Scientist: Our target is a Sulfurimonas protein containing a histidine phosphotransfer (Hpt) domain. Its sequence is: MPILTPDYSTINHEEMASAIGLKIKHIPILINSFLNETPPILIVLEEGIKDRNYSNIKAHAHAIKGSAGNLRFDEIYEMSKELEFAGSDAKEDFEYEAYLQAIKDAIATISAV

The binder is a 124-residue nanobody, which starts as: EVQLVESGGGLVQPGGSLRLSCAASGFTSSIFLMGWFRQAPGQEREFVALIIIRTGMTDYSDSAKGRFTISRDNAKNTVYLQMNSLKPEDTGVYFCAAIARDGRGPDGPYERYWGQGTQVTVSS

This is the structural model for those sequences.
């Protein structure tokens, strides 16, 4: 699975609301919830990567995957899934730092509203 | 089997309070959010409150703001709606709702679940 470089700066709120089954006015709440949740998770994930703490890598990648999946941030979801599997298998030769940076970059494209 | 079971409805005088509960069970997918909707006779079901399960962030309808509080108890897999300063126009059937994702991947549909509802009647 290659590292992905999505750009989420143009999220269609009406399409997201329709897919979820909510009114469009609720979408900013959901996006802001994601943006508030992920920085602390990324900090702990980065520490786990530095220490090669595979249990922490698995757990925190899993958390990002779940949150991204809720809003159909598919590329963040898929990269977090690869990180989670790598941590679950305690893979020594996985590009943990590159995947973490790609996830951070992808999240940075999401506009707060 | 996925179930949402509401409780706590009843008859109350104007200005009174009720606390609704919704116990969730049988979910194999992660619950994204839970909420409360209400329906008066002859009306469409309307949004009251929601809570995002992972963060606890909440949102309310204009009619609920300042009077109703949604909360959750993660250990009991339960959400609550504390309703204060009740008015006759709050009368209706209150439905618990949950939105979850199929655990098979990002392409799975959103799974929406409803409880059977609990009656709230605000009358003298």
């Amino acid at each position: 699975m290659p590292i992905l470089t999505p750009d989420y700066s143009t999220i269609n709120h009406e399409e997201m609301a329709s897919a979820i089954g909510l009114k469009i006015k609720h979408i900013p709440i959901l996006i802001n919830s994601f943006l508030n949740e992920t920085p602390p998770i990324l900090i702990v994930l980065e520490e786990g990567i530095k220490d090669r703490n595979y249990s922490n890598i698995k757990a925190h990648a899993h958390a990002i995957k779940g949150s991204a999946g809720n809003l159909r941030f598919d590329e963040i979801y898929e990269m977090s899934k690869e990180l989670e599997f790598a941590g679950s298998d305690a893979k020594e030769d996985f590009e943990y730092e590159a995947y973490l940076q790609a996830i951070k970059d992808a999240i940075a494209t999401i506009s707060a509203v | 089997e996925v179930q949402l079971v509401e409780s706590g409805g009843g008859l109350v005088q104007p200005g009174g309070s009720l606390r609704l509960s919704c116990a969730a069970s049988g979910f194999t997918s992660s619950i994204f959010l839970m909420g409360w909707f209400r329906q008066a006779p002859g009306q469409e079901r309307e949004f009251v409150a929601l809570i995002i399960i992972r963060t606890g962030m909440t949102d309310y309808s204009d009619s609920a703001k300042g009077r109703f509080t949604i909360s959750r108890d993660n250990a009991k897999n339960t959400v609550y709606l504390q309703m204060n300063s009740l008015k006759p126009e709050d009368t209706g059937v209150y439905f618990c709702a949950a939105i979850a994702r199929d655990g098979r991947g990002p392409d799975g549909p959103y799974e929406r679940y409803w409880g059977q509802g609990t009656q709230v009647t605000v009358s003298s």

Where does it sit on the target?

Colleague: On a mostly helical surface, though all structures and outcomes here are computed rather than measured. Numbering each chain sequentially, the binder's F32, I52, M57 and I99 cover a hydrophobic patch formed by the target's I20, L22, I29, L30 and L71. In CDR2, R54 forms a salt bridge with target E37, while framework residues F47 and L50 rest against target H26.

Scientist: Can you tell me whether Y110K damages the interface?

Colleague: Yes, predicted binding suffers badly. In CDR3, Y110 lies against the target's A19, I20, N70 and R72 and hydrogen-bonds to the N70 backbone. The mutant has no reliable placement. Lysine gives up the ring and would bring positive charge near R72, either of which could hurt.

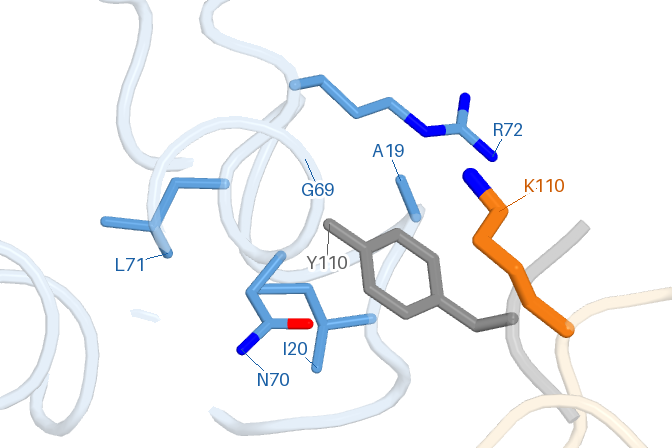
Y110K is overlaid on the earlier design's pose near target I20, N70 and R72, with the old side chain gray, the new one orange and target residues blue. Here and below, any dashes link polar atoms that lie close in one sampled model; the text goes by what most predictions agree on, which may be fewer bonds.

Scientist: Would the binder bind better or worse after I52V/G105T/P106A/Y110F?

Colleague: Worse, according to the prediction. Beforehand, I52 in CDR2 meets target I29 and L30, while in CDR3, G105 grazes target Y77 and P106 contacts target D74 and Y77. The changes trim hydrophobic surface, alter loop flexibility and remove Y110's hydroxyl. With no dependable model of the complex, none can be singled out.

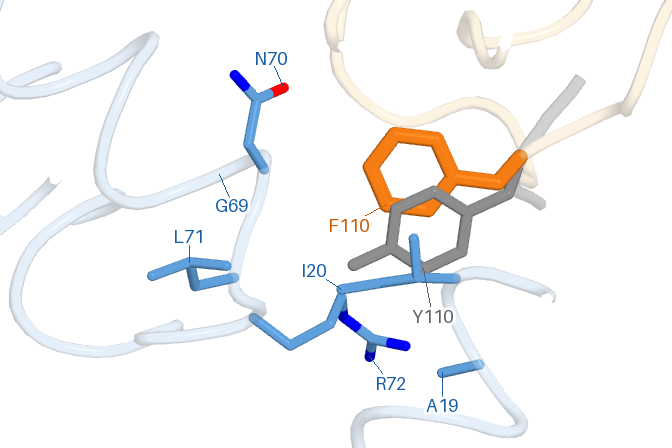
Y110F is shown beside target A19, I20, N70 and R72.

Scientist: What's your verdict on D59H: a help, a hindrance or neither?

Colleague: A major hindrance to predicted binding. D59 in CDR2 sits against target I29, and the mutant's position is uncertain. Histidine adds bulk and removes negative charge, but that contact alone doesn't explain so large a loss.

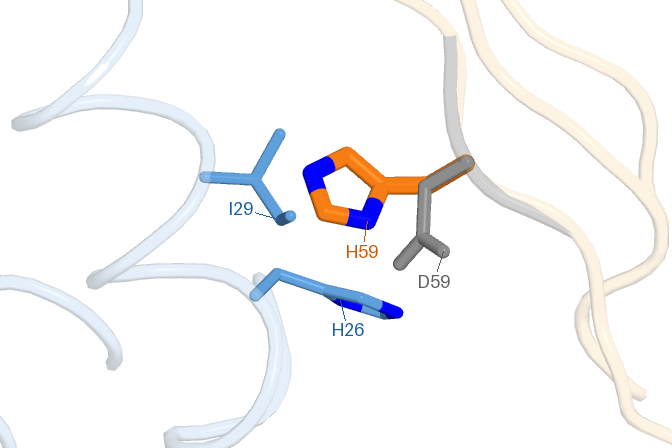
D59H is overlaid on the earlier design's pose beside target H26 and I29.

Scientist: Does P109G favour or disfavour binding?

Colleague: It is predicted to disfavour it. P109 in CDR3 only brushes target R72, yet the mutant finds no convincing fit. Proline restricts the backbone and glycine frees it, so P109 may help hold its neighbour Y110 in place.

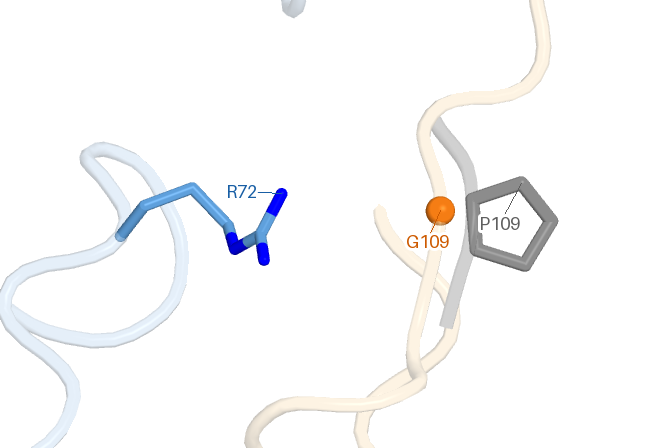
P109G is shown with target R72.

Scientist: Does T55N improve binding?

Colleague: No, it makes predicted binding far worse. T55 in CDR2 hydrogen-bonds to target S33 and leans on E37, whereas the mutant cannot be placed with confidence. Asparagine also makes hydrogen bonds, but its different reach and shape may not suit this spot.

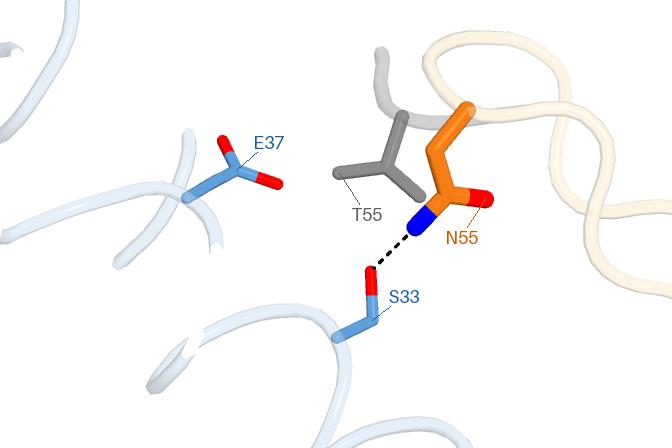
T55N is shown with target S33 and E37.

Scientist: Were the binder to carry T58A, how would it fare against the running best?

Colleague: Likely far better, and this mutant becomes the running best. T58 in CDR2 has no consistent target contact, and A58 only grazes target I29. Elsewhere, the binder's R101 stops resting against target N70. These contacts don't explain the gain, though a smaller side chain might let CDR2 settle differently.

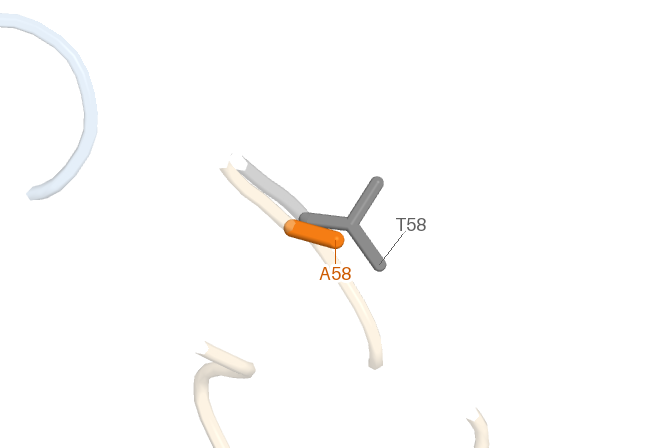
T58A is shown with no target residue near enough to draw.

Scientist: With A58 carried forward, does M57H damage the interface?

Colleague: Yes, binding is expected to suffer greatly. M57 in CDR2 lies across target I29 and S33, and no trustworthy arrangement emerges with histidine. Flexible, nonpolar methionine may mould around I29 in a way a rigid, polar ring cannot.

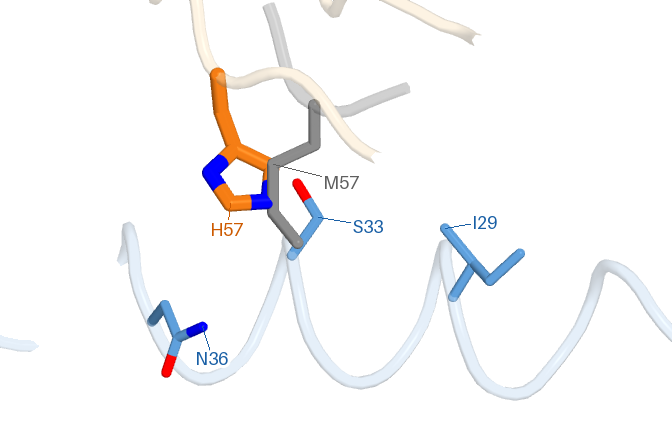
M57H is shown with target I29, S33 and N36.

Scientist: Would binding be better or worse after Y110W?

Colleague: Far worse, as modelled. In the running best, Y110 contacts target A19, I20 and R72 and hydrogen-bonds to the N70 backbone. The mutant's placement is unresolved. Being aromatic is apparently not enough, and tryptophan's double ring may be too large.

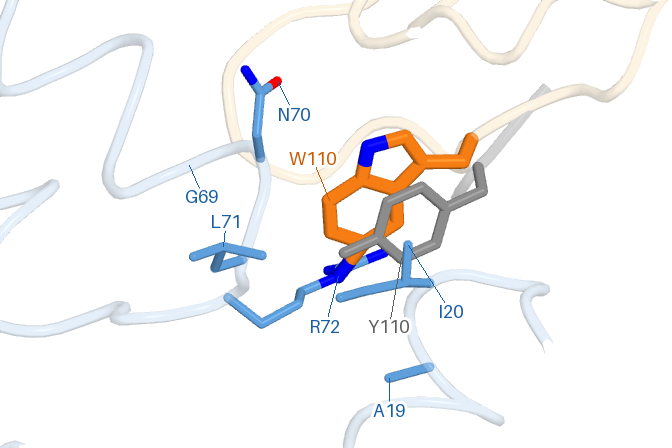
Y110W is shown among target A19, I20, N70 and R72.

Scientist: Is T55S/M57F/A58T/Y110P a help, a hindrance or neither?

Colleague: A severe hindrance, by prediction, with no reliable complex to inspect. Serine removes T55's methyl group near target S33 and E37, phenylalanine replaces the flexible M57 beside target I29, and proline removes Y110's aromatic ring from target I20. A58T also undoes the earlier gain, so it probably contributes, but the other effects can't be separated.

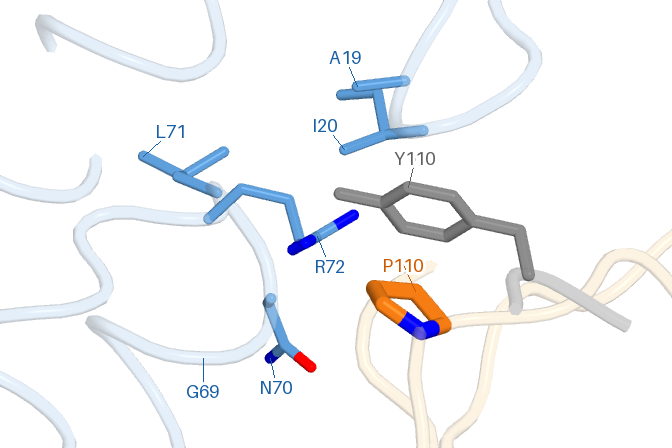
Y110P is shown with target A19, I20, N70 and R72.

Scientist: Tell me whether P106K favours or disfavours binding.

Colleague: Neither, in the prediction, so the running best stays. Both proline and lysine touch target D74 from this CDR3 position. Lysine could in principle pair with that acid, but no salt bridge appears. Nearby opposite charges don't guarantee a gain.

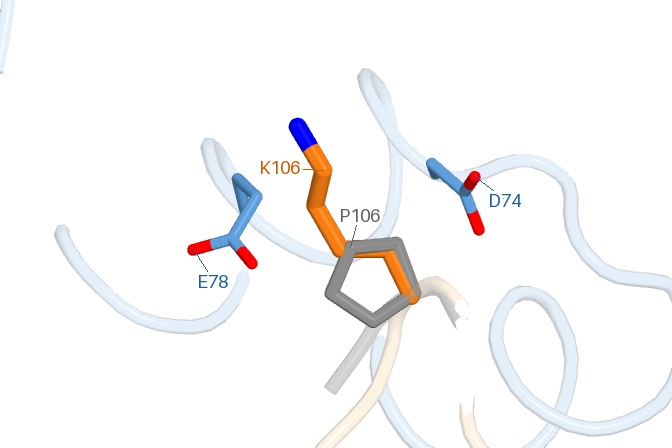
P106K is shown with target D74 and E78.

Scientist: Does P106W improve binding?

Colleague: No, computed binding is far worse. Where proline meets target D74, tryptophan also reaches G69, R72 and Y77, hydrogen-bonding to Y77. The binder's D107 also loses its like-charge encounter with target D74. However, F32 loses contact with target L71, and Y110 with target A19. The bulky ring may gain its own contacts by unseating more valuable ones.

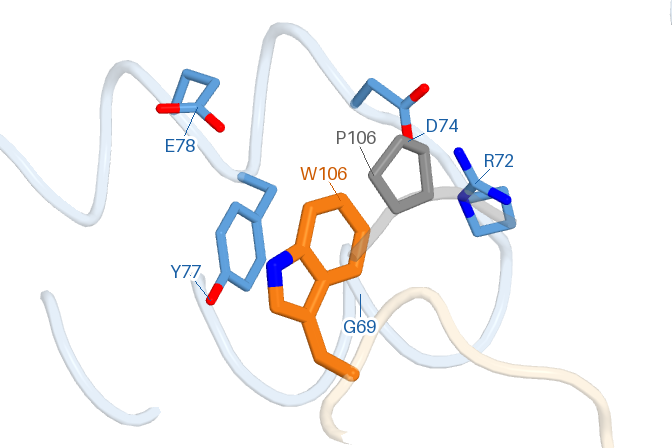
P106W is shown near target G69, R72, D74 and Y77, with the old binder overlaid on the new pose.

Scientist: How would T28I/F32L/M57D/R104E fare relative to the running best?

Colleague: Likely worse, on the predictions. In CDR1, F32 touches target L30, N70 and L71, but leucine keeps only N70. D57 still meets target I29 and hydrogen-bonds to S33, though it puts a charge beside a hydrophobic residue. Binder positions 28 and 104 make no lasting contact before or after. Poorer hydrophobic coverage is a plausible cause, but no change is isolated.

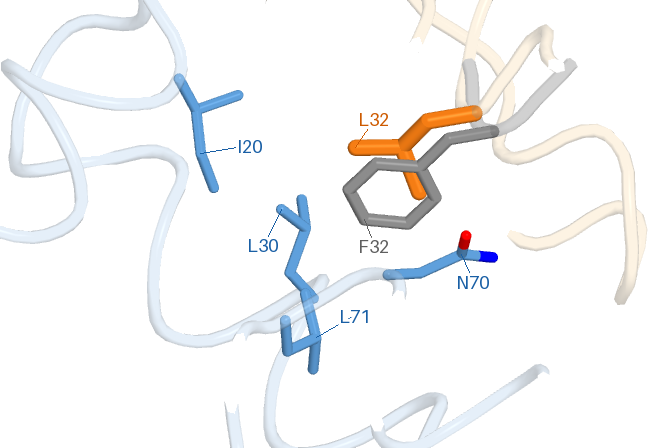
F32L is shown with target I20, L30, N70 and L71.

Scientist: Does T55G/M57D/R104S/Y110P damage the interface?

Colleague: Yes, modelled binding suffers heavily. G55 loses the hydrogen bond to target S33 and only skims E37, while neighbouring R54 loses its salt bridge to E37. P110 keeps only target I20, giving up A19, R72 and the N70 backbone bond. D57 hydrogen-bonds to target S33, and S104 has no steady contact. Losses in both CDR2 and CDR3 could contribute.

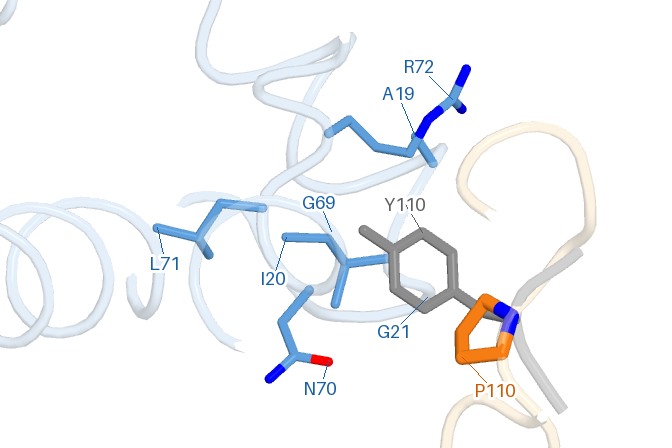
Y110P is shown beside target A19, I20, G21, N70 and R72.

Scientist: Would the binder do better or worse after I52V/R104S/P106I/Y110F?

Colleague: Better, as predicted, and all four changes join the running best. I106 trades target D74 for G69, R72 and Y77, and the binder's D107 is no longer close to D74, possibly easing repulsion. F110 rests on target I20 and N70, without tyrosine's hydrogen bond or its A19 and R72 contacts. V52 only brushes target L30 and S33, where isoleucine presses on L30. Position 104 still has no steady contact.

Scientist: How does that square with the earlier mutants?

Colleague: I52V and Y110F also appear in a losing mutant, so the accompanying changes or the background seem to matter. Isoleucine at 106 reaches much the same surface as tryptophan while F32 keeps target L71, which may help. Still, the credit belongs to the group.

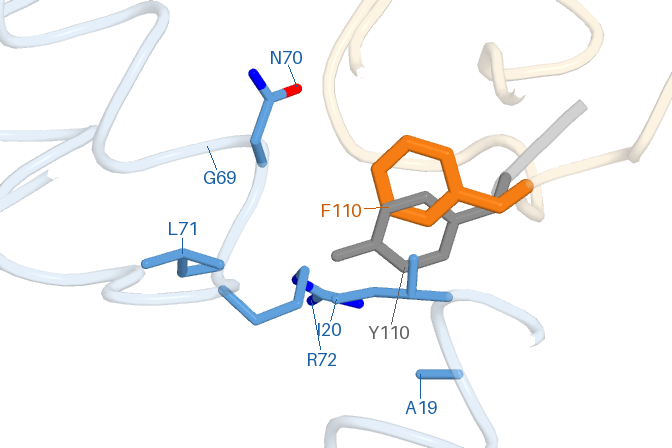
Y110F is shown near target I20, N70 and R72.

Scientist: What's your verdict on F32W/L33G/F110Y/R112S?

Colleague: A large hindrance to predicted binding. In the running best, F32 contacts target I20, L30, N70 and L71, and its CDR1 neighbour L33 contacts target L22 and L30. In CDR3, R112 hydrogen-bonds to the backbone of target G21. The mutant enlarges the first side chain, deletes the second, shortens the third and restores the hydroxyl at 110. It has no dependable placement, so crowding and lost contacts remain guesses.

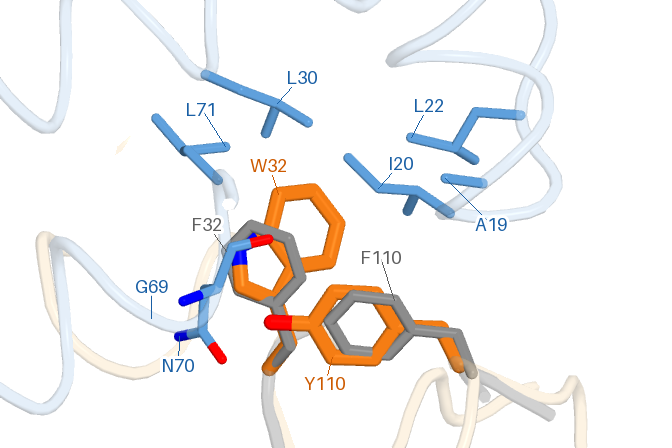
F32W and F110Y are overlaid on the earlier design's pose near target I20, L22, L30, N70 and L71.

Scientist: Does G108A favour or disfavour binding?

Colleague: It favours predicted binding and is carried forward. Neither residue makes a steady target contact at this CDR3 position, so contacts offer no explanation. Alanine may limit the loop's flexibility and steady the nearby I106 and F110.

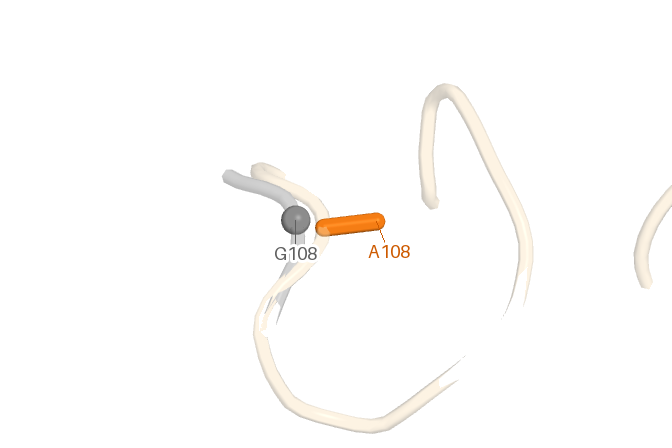
G108A is shown with no target residue close enough to include.

Scientist: Which design is best overall?

Colleague: The one carrying I52V/T58A/R104S/P106I/G108A/Y110F. It is predicted to bind far better than the start, with a confidently modelled interface. Its sequence is: EVQLVESGGGLVQPGGSLRLSCAASGFTSSIFLMGWFRQAPGQEREFVALIVIRTGMADYSDSAKGRFTISRDNAKNTVYLQMNSLKPEDTGVYFCAAIARDGSGIDAPFERYWGQGTQVTVSS

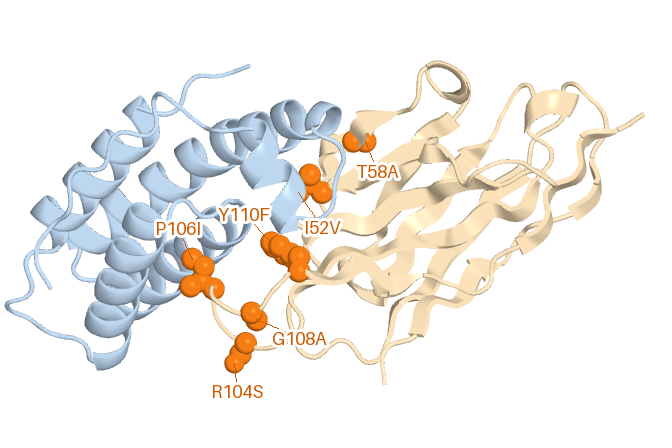
The final complex shows the target in pale blue and the binder in pale orange, with side chains that differ from the start as orange spheres.

Scientist: So what does this target want from a binder?

Colleague: The predictions favour hydrophobic coverage. The binder's F32, L33, I99 and F110 cover target I20, L22, L30 and L71, flexible M57 lies on target I29, and F47 and L50 meet target H26. Polar contacts accompany these: R54 with target E37 and S67, T55 with target S33, D59 with target H26, and R101 and R112 with the target backbone at G69 and G21. Several of these positions never change alone, so their importance is inferred from the structure.

The predictions also favour alanine at 58 and 108 and proline at 109, perhaps for loop shape. Position 110 suits a single aromatic ring, and 106 accepts proline, lysine or, alongside other changes, isoleucine. They disfavour tryptophan at 106 or 110, lysine at 110, histidine at 57 or 59, asparagine at 55 and glycine at 109, as well as the combinations that replace F32 or put proline at 110.